User: What surface does this 78-residue minibinder cover on its target, a pentatricopeptide repeat-containing protein from Adineta ricciae?

Target sequence: MAVSFVVPFRLVKSHYYTIMRTIVSSPQLNIELEMRRLNQKKQFTKTLDLFDKHQNHGTLTDRIIVQALKACTQLGSLERGQNIHKKLSSQLKNDIYVQTSLIHFYSKFALFV

Starting binder: MIEELEKFEEKLRKNGYFKVAKVIKNFIKLLKSSSKSEIQMIIDEMLEIVEENLKSGSKEGKEIIERLEEILEDMINQ

Co-folded model of the target and the binder:
């Protein structure tokens, strides 16, 4: 089967449509972008509400965790941030952006120890 | 190379800047376990968080930031 004989147009077109569908998740929230928008508007409680709705049925990325930790930091919510930290996968615990966000988060509470 | 940063953290801690010293100590740990390509990002974040935890407009805060920047610049240029 010679699928590749239309590589310049037909295969690229088929591949292009598949890539565009994957990149553009248009009917669903791009949760990281919405969380960032909410944080920029200082609506930190709404950020965490959106995080809670997503974490049960969506993939948690480093970008999503960073935005959730930023909201916890700004709200002064030690318990929420500690729960997020505790539930991180080992891959996310070793992520450099997550680690810097955790340092920022815990810096807000260092005065209590 | 990190020795100057460690000495600065100790100086801040002994002079009562416990929160800032704690931040720097945690970033020192991160620097020790990080690749060379990650160092610039770590330094940028450290400066942002340290500045955030100093009193705005204070002479002492400005001196701390300036000294920290000097130490970190020397680290990068080596």
């Amino acid at each position: 089967m010679a699928v590749s004989f239309v590589v310049p147009f037909r295969l690229v077109k088929s591949h292009y449509y598949t890539i565009m569908r994957t990149i553009v998740s248009s009917p669903q929230l791009n949760i990281e972008l919405e969380m960032r928008r909410l944080n920029q508007k200082k609506q930190f409680t709404k950020t965490l509400d959106l995080f809670d709705k997503h974490q049960n049925h969506g993939t948690l990325t480093d970008r999503i965790i960073v935005q959730a930790l930023k909201a916890c930091t700004q709200l002064g919510s030690l318990e929420r941030g500690q729960n997020i930290h505790k539930k991180l996968s080992s891959q996310l615990k070793n992520d450099i952006y997550v680690q810097t966000s955790l340092i920022h988060f815990y810096s807000k509470f260092a005065l209590f120890v | 190379m990190i020795e100057e940063l460690e000495k600065f953290e100790e100086k801040l801690r002994k002079n009562g800047y416990f929160k800032v010293a704690k931040v720097i100590k945690n970033f020192i740990k991160l620097l020790k376990s990080s690749s060379k390509s990650e160092i610039q990002m770590i330094i940028d974040e450290m400066l942002e968080i340290v500045e955030e935890n100093l009193k705005s407009g204070s002479k002492e805060g400005k001196e701390i930031i300036e000294r920290l920047e000097e130490i970190l610049e020397d680290m990068i240029n080596q």

Expert: Its second and third helices cover a helical stretch of the target, running from hydrophobic Ile96 and Tyr97, past Thr100 and Ile103, to polar His104 and Lys108. All structures and effects here come from a prediction model, so real binding may differ. Each candidate adds binder substitutions to the parent sequence, the best design so far.

User: Is binding lost with Asp44Ser?

Expert: No, it's predicted to be preserved. Neither side chain at this helix 3 position makes a lasting contact with the target, which may be why removing the charge matters little. The parent sequence keeps Asp44.

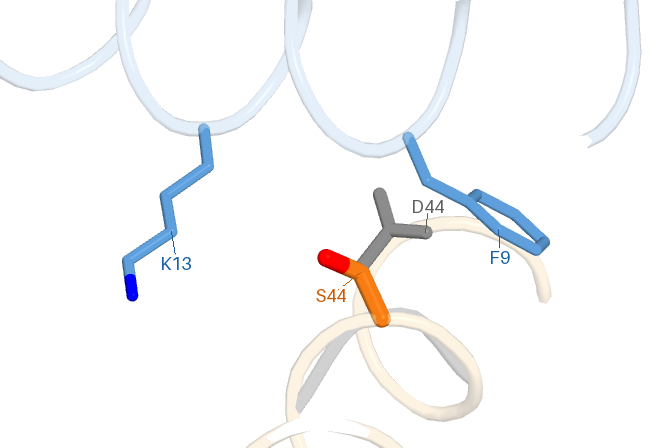
Asp44Ser near target Phe9 and Lys13, with the old side chain gray, the new one orange and target residues blue. These views use one predicted model apiece and draw its polar contacts as dashes; only those that persist from model to model count as bonds in the text.

User: Does Met41Val + Ile49Tyr improve binding, or is it a liability?

Expert: It's a severe predicted liability and is dropped. In helix 3, Met41 rests against target Ile96, Tyr97 and Thr100, and Ile49 against target His104, but the candidate has no reliable binding position. Valine may be too short, tyrosine too bulky, or both.

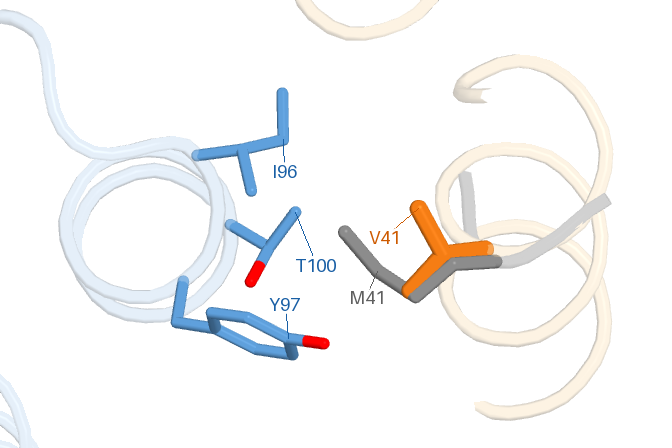
Met41Val overlaid on the parent pose, by target Ile96, Tyr97 and Thr100.

User: Tell me what Ile43Tyr + Ile49Val does to affinity for the target.

Expert: It raises predicted affinity, and both substitutions enter the parent sequence. Val49 meets target His104 as isoleucine does, and neither residue at binder position 43 holds a contact. A smaller side chain may fit better beside the histidine, but the contacts don't explain the gain.

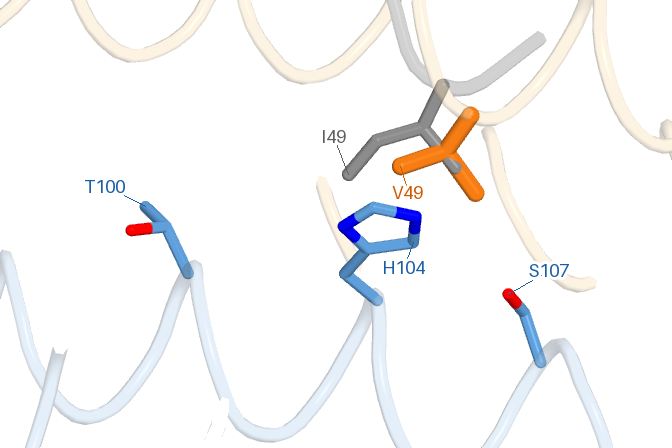
Ile49Val with target Thr100, His104 and Ser107.

User: Should Glu45Ile be considered a downgrade from the parent sequence?

Expert: Yes, a large predicted downgrade, so Glu45 stays. From helix 3, this glutamate lies against target Thr100 and hydrogen-bonds to target His104. With isoleucine, the model cannot place the binder with confidence. The site probably needs a polar tip, which isoleucine lacks.

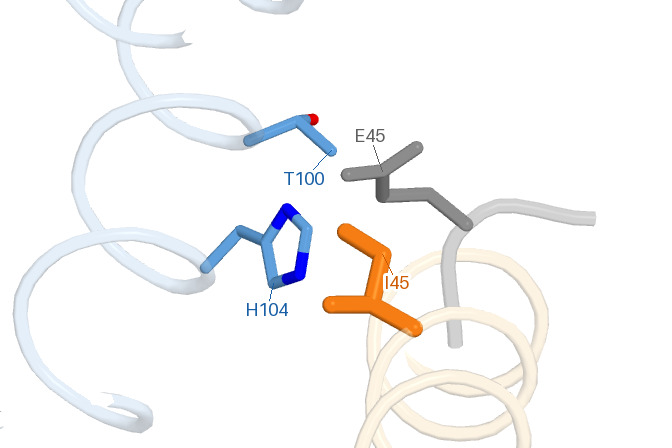
Glu45Ile beside target Thr100 and His104.

User: Does Met41Phe + Glu52Arg leave binding unchanged?

Expert: No, predicted binding goes down, and the pair is set aside. Phe41 keeps target Tyr97 and Thr100 but loses Ile96. Further along helix 3, Arg52 hydrogen-bonds to target His104 and Ser107 but forfeits glutamate's salt bridge with target Lys108. Bringing like charges together could outweigh the packing gained elsewhere, though this candidate cannot separate the substitutions.

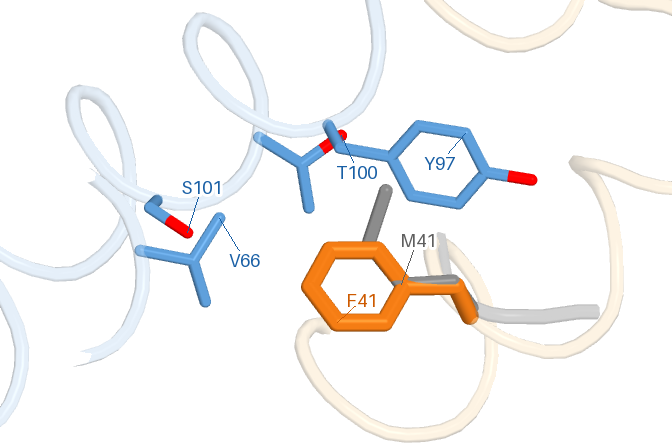
Met41Phe among target Val66, Tyr97, Thr100 and Ser101.

User: Compare Lys14Glu with the parent sequence: which binds more tightly?

Expert: Neither; they look equivalent in the model. This helix 1 position stays clear of the target with either residue, so the charge reversal probably goes unfelt. Lys14 remains.

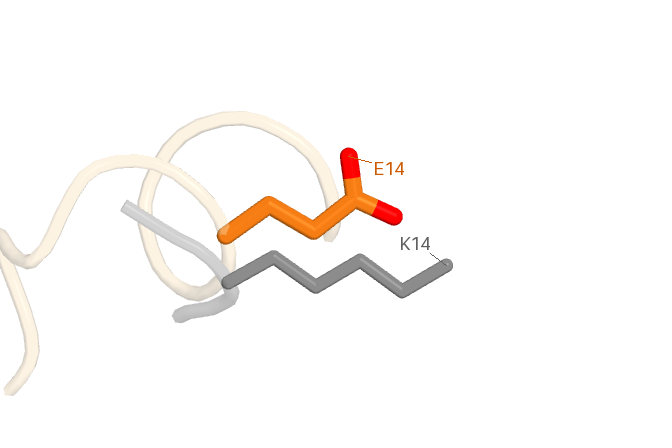
Lys14Glu, with no target residue near enough to draw.

User: Is binding lost with Leu30Phe + Glu45Asp?

Expert: Yes, predicted binding declines sharply, and neither is kept. Leu30 in helix 2 nestles against target Ile96, Gln99 and Thr100, while Glu45 reaches target Thr100 and His104. The candidate yields no trustworthy complex. The ring may crowd leucine's spot, or aspartate may keep the charge but fall short of the histidine.

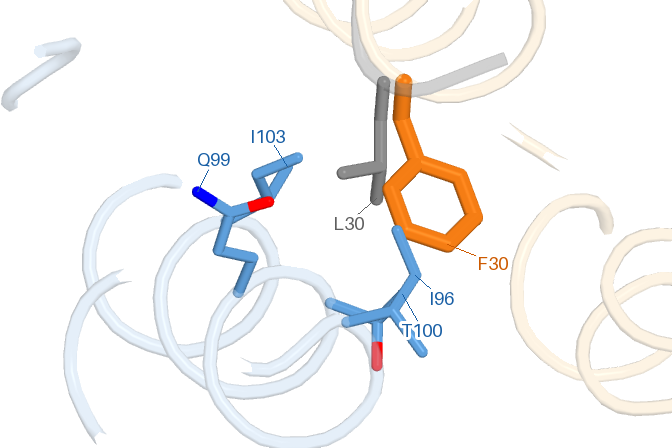
Leu30Phe overlaid on the parent pose, by target Ile96, Gln99, Thr100 and Ile103.

User: Does Met41Phe alone improve binding, or is it a liability?

Expert: It improves predicted binding and joins the parent sequence. The ring lies against target Tyr97 and Thr100, giving up Ile96. Binder Leu30 trades target Ile96 for Ile103, while binder Glu38 and Glu45 gain packing with target Tyr97 and His104, respectively. A broad aromatic face plausibly suits the tyrosine, and the result points to Glu52Arg as the burden in the earlier pair.

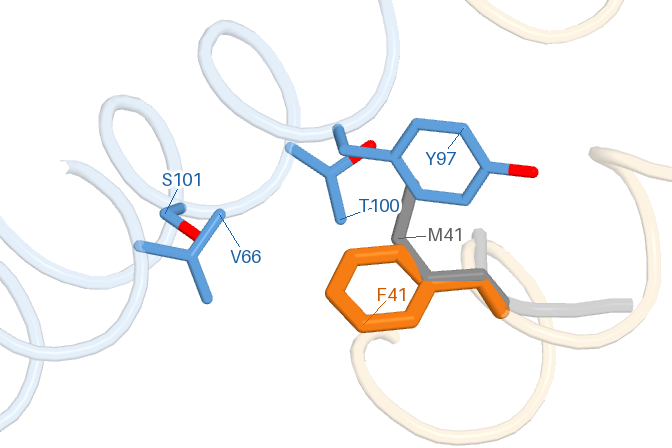
Met41Phe on its own, with target Val66, Tyr97, Thr100 and Ser101.

User: Tell me what Asn26Gln + Ser37Glu + Glu73Thr does to affinity.

Expert: It raises computed affinity, and all three are carried forward. In helix 2, the longer Gln26 keeps target Ile103 and also reaches Phe112 and Val113 in the target's terminal loop. Binder position 37 only grazes target Tyr97 either way, and position 73 in helix 4 loses a faint touch on target Phe9. Glutamine's reach is a plausible explanation, but it isn't tested alone.

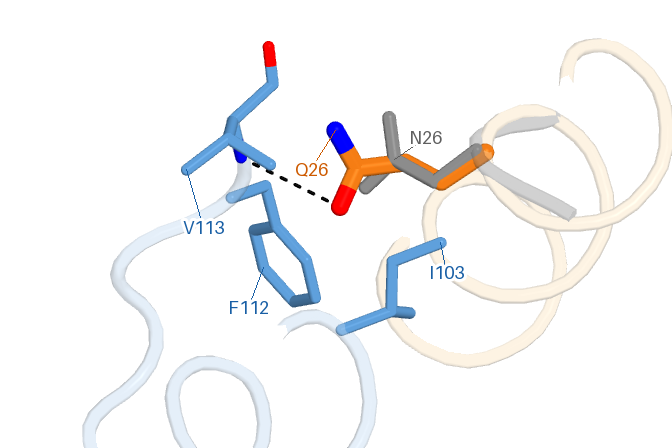
Asn26Gln with target Ile103, Phe112 and Val113.

User: Would Lys22Ala + Ser34Val + Glu52Gln count as a downgrade?

Expert: Yes, a steep one in the prediction, so the parent sequence stands. Binder position 22 still meets target Phe112, and loop position 34 still brushes target Ile96. Gln52 keeps the hydrogen bond to target His104 but, being neutral, loses the salt bridge with Lys108. The binder shifts, pulling its Leu30 and Phe41 off target Thr100. The missing charge is a likely contributor.

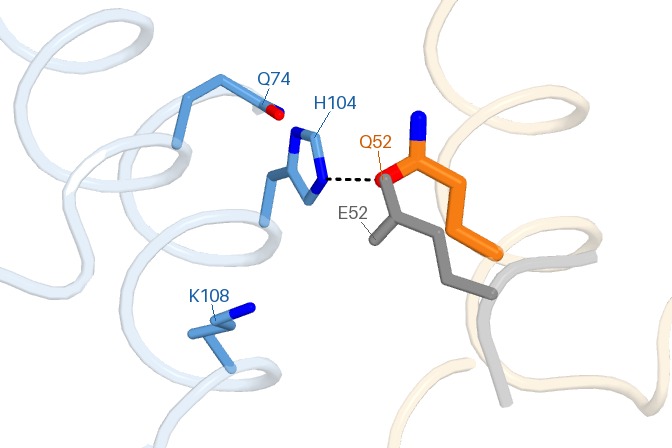
Glu52Gln beside target Gln74, His104 and Lys108.

User: Does Gln26Glu + Ser33Asp + Glu52Leu leave binding unchanged?

Expert: No, modelled binding drops heavily, and the candidate is discarded. Glu26 retains target Ile103 but loses Phe112 and Val113, perhaps because a charge suits that hydrophobic patch poorly. Asp33 loses serine's light touch on target Ile96. Leu52 can form neither the hydrogen bond to target His104 nor the salt bridge with Lys108. These losses may add up.

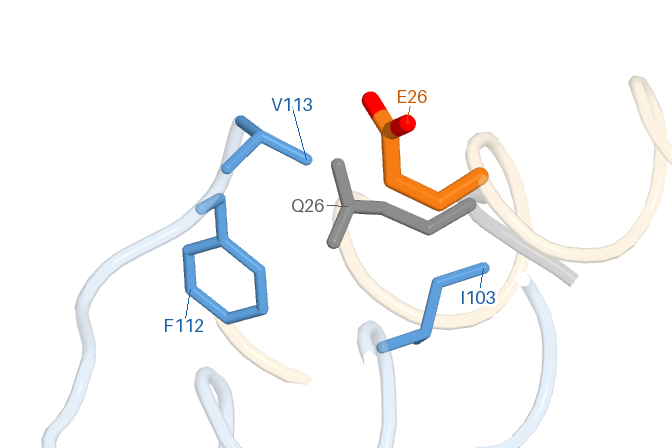
Gln26Glu near target Ile103, Phe112 and Val113.

User: Which binds more tightly, Leu30Tyr + Glu38Asp or the parent sequence?

Expert: The parent sequence does, by a wide predicted margin, and it stays. Tyr30 hydrogen-bonds to target Gln99 and Asp38 to target Tyr97, but both leave target Ile96. Binder Phe41 and Glu45 also lose their packing on target Thr100, although Glu45 gains a salt bridge with target Lys70. The new polar links apparently don't repay the disturbed central packing.

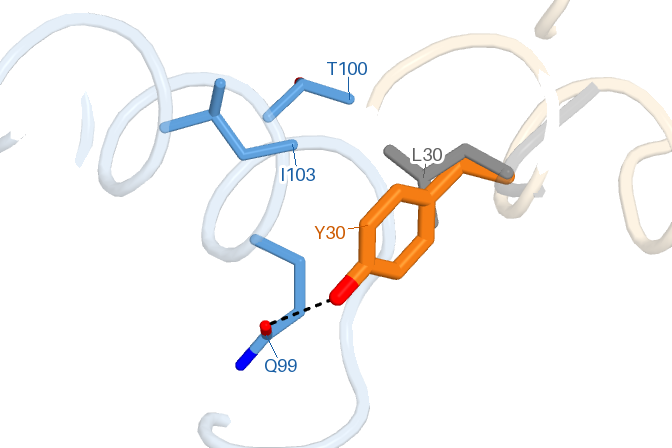
Leu30Tyr against target Gln99, Thr100 and Ile103.

User: Is binding lost with Phe27Trp + Ser33Asn + Glu45Phe?

Expert: Yes, it's expected to decline greatly, and none is adopted. In helix 2, Trp27 keeps target Thr100 and Ile103, adding His104 and a hydrogen bond to the Thr100 backbone, while Asn33 loses touch with target Ile96. Phe45 spreads over target Lys70, Thr100, Ser101 and His104 but lacks glutamate's hydrogen bond to the histidine. As with Glu45Ile, a hydrophobic group at this polar spot is a likely cost.

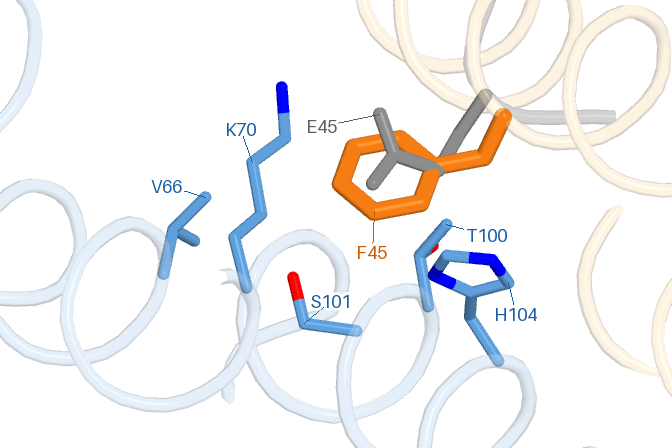
Glu45Phe among target Lys70, Thr100, Ser101 and His104.

User: Does Val20Leu improve binding, or is it a liability?

Expert: It improves modelled binding and becomes part of the parent sequence. Neither residue at this helix 2 position engages the target, so the effect looks indirect. Binder Lys19 now meets target Ala110, and binder Glu45 gains a salt bridge with target Lys70 while losing some packing on His104. Leucine favors helices more than valine does and may settle the binder's fold.

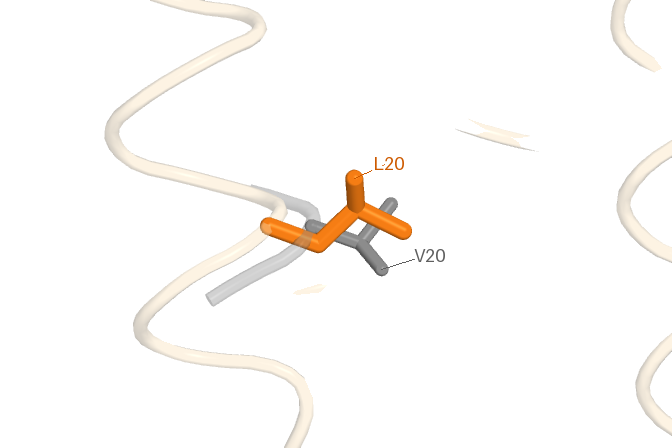
Val20Leu, with no target residue within drawing range.

User: Tell me what Ile42Thr does to affinity.

Expert: It lowers predicted affinity drastically, so Ile42 is retained. This helix 3 isoleucine presses against target Ile96 and Thr100, and with threonine the model finds no dependable docking. Both are branched, but threonine is smaller and carries a hydroxyl, suggesting that this spot needs hydrophobic bulk.

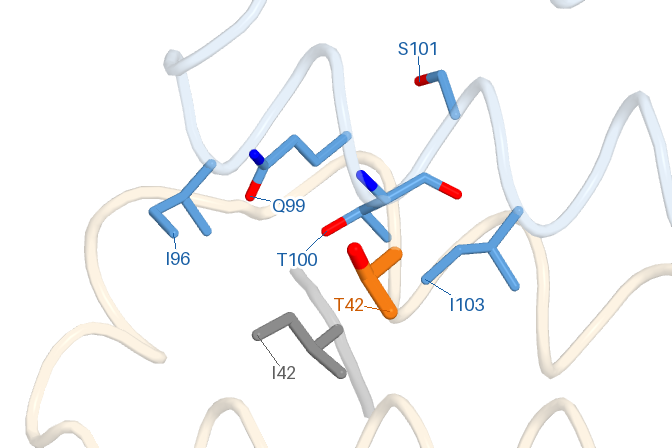
Ile42Thr overlaid on the parent pose, near target Ile96, Gln99, Thr100 and Ile103.

User: Should Tyr43Leu + Asp44Phe + Thr73Glu be considered a downgrade?

Expert: No, the prediction is essentially a lateral move, and the parent sequence is unchanged. In the current parent, Tyr43 touches target Phe9, while Asp44 and Thr73 hydrogen-bond to the backbone of target Ser14 and Phe9, respectively. Those links go, as do salt bridges to target Lys70 and Arg10. In exchange, Phe44 covers target Phe9, Val12, Lys13 and Tyr16, and Glu73 leans on Phe9. Gains and losses seem to cancel.

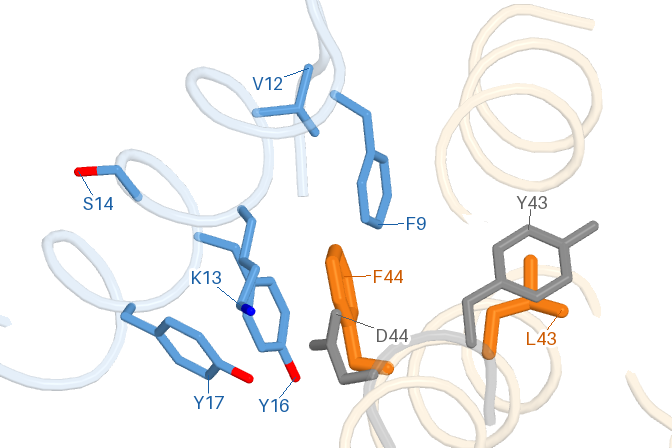
Asp44Phe + Tyr43Leu with target Phe9, Val12, Lys13, Ser14 and Tyr16.

User: Does Phe27Asn + Glu69Phe leave binding unchanged?

Expert: No, computed binding goes down, and both are left out. Small, polar Asn27 only skims target Thr100 and Ile103, where phenylalanine packs firmly. In helix 4, Phe69 loses glutamate's salt bridge with target Arg10 and finds no new partner. The binder also shifts, and either loss could be responsible.

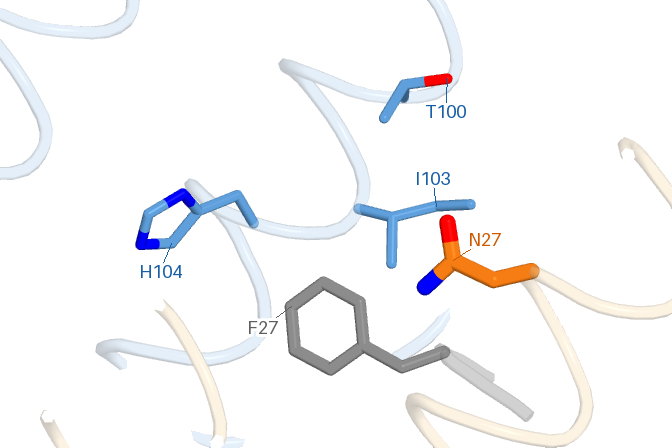
Phe27Asn by target Thr100, Ile103 and His104.

User: Which design comes out best overall?

Expert: The one carrying Val20Leu + Asn26Gln + Ser37Glu + Met41Phe + Ile43Tyr + Ile49Val + Glu73Thr. It is predicted to bind far better than the start, with a confidently modelled interface.

Final binder: MIEELEKFEEKLRKNGYFKLAKVIKQFIKLLKSSSKEEIQFIYDEMLEVVEENLKSGSKEGKEIIERLEEILTDMINQ

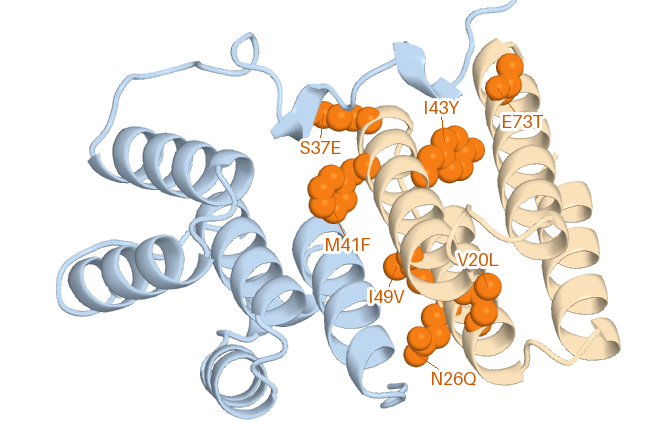
The final complex, with the target pale blue, the binder pale orange and side chains that differ from the start as orange spheres.

User: What does this target want from a binder?

Expert: The predictions favor a hydrophobic center, with binder Phe27, Leu30, Phe41 and Ile42 over target Ile96, Tyr97, Thr100 and Ile103. An aromatic ring helps at position 41, whereas candidates with one at position 30 or 49 fare badly, though always with other substitutions present.

Beside that center, they favor glutamates at binder positions 45 and 52, which hydrogen-bond to target His104 and pair with Lys70 and Lys108, respectively. Compact Val49 sits between them. Gln26 extends toward the target's terminal loop, and Leu20 seems to help indirectly. The surface around target Phe9 appears more tolerant, accepting different side chains at binder positions 43, 44 and 73.

The clearest things to avoid are a small polar residue at position 42 and a hydrophobic one at position 45. Every candidate that gives up the negative charge at position 52 is also predicted to bind less well, and new hydrogen bonds do not appear to make up for lost central packing.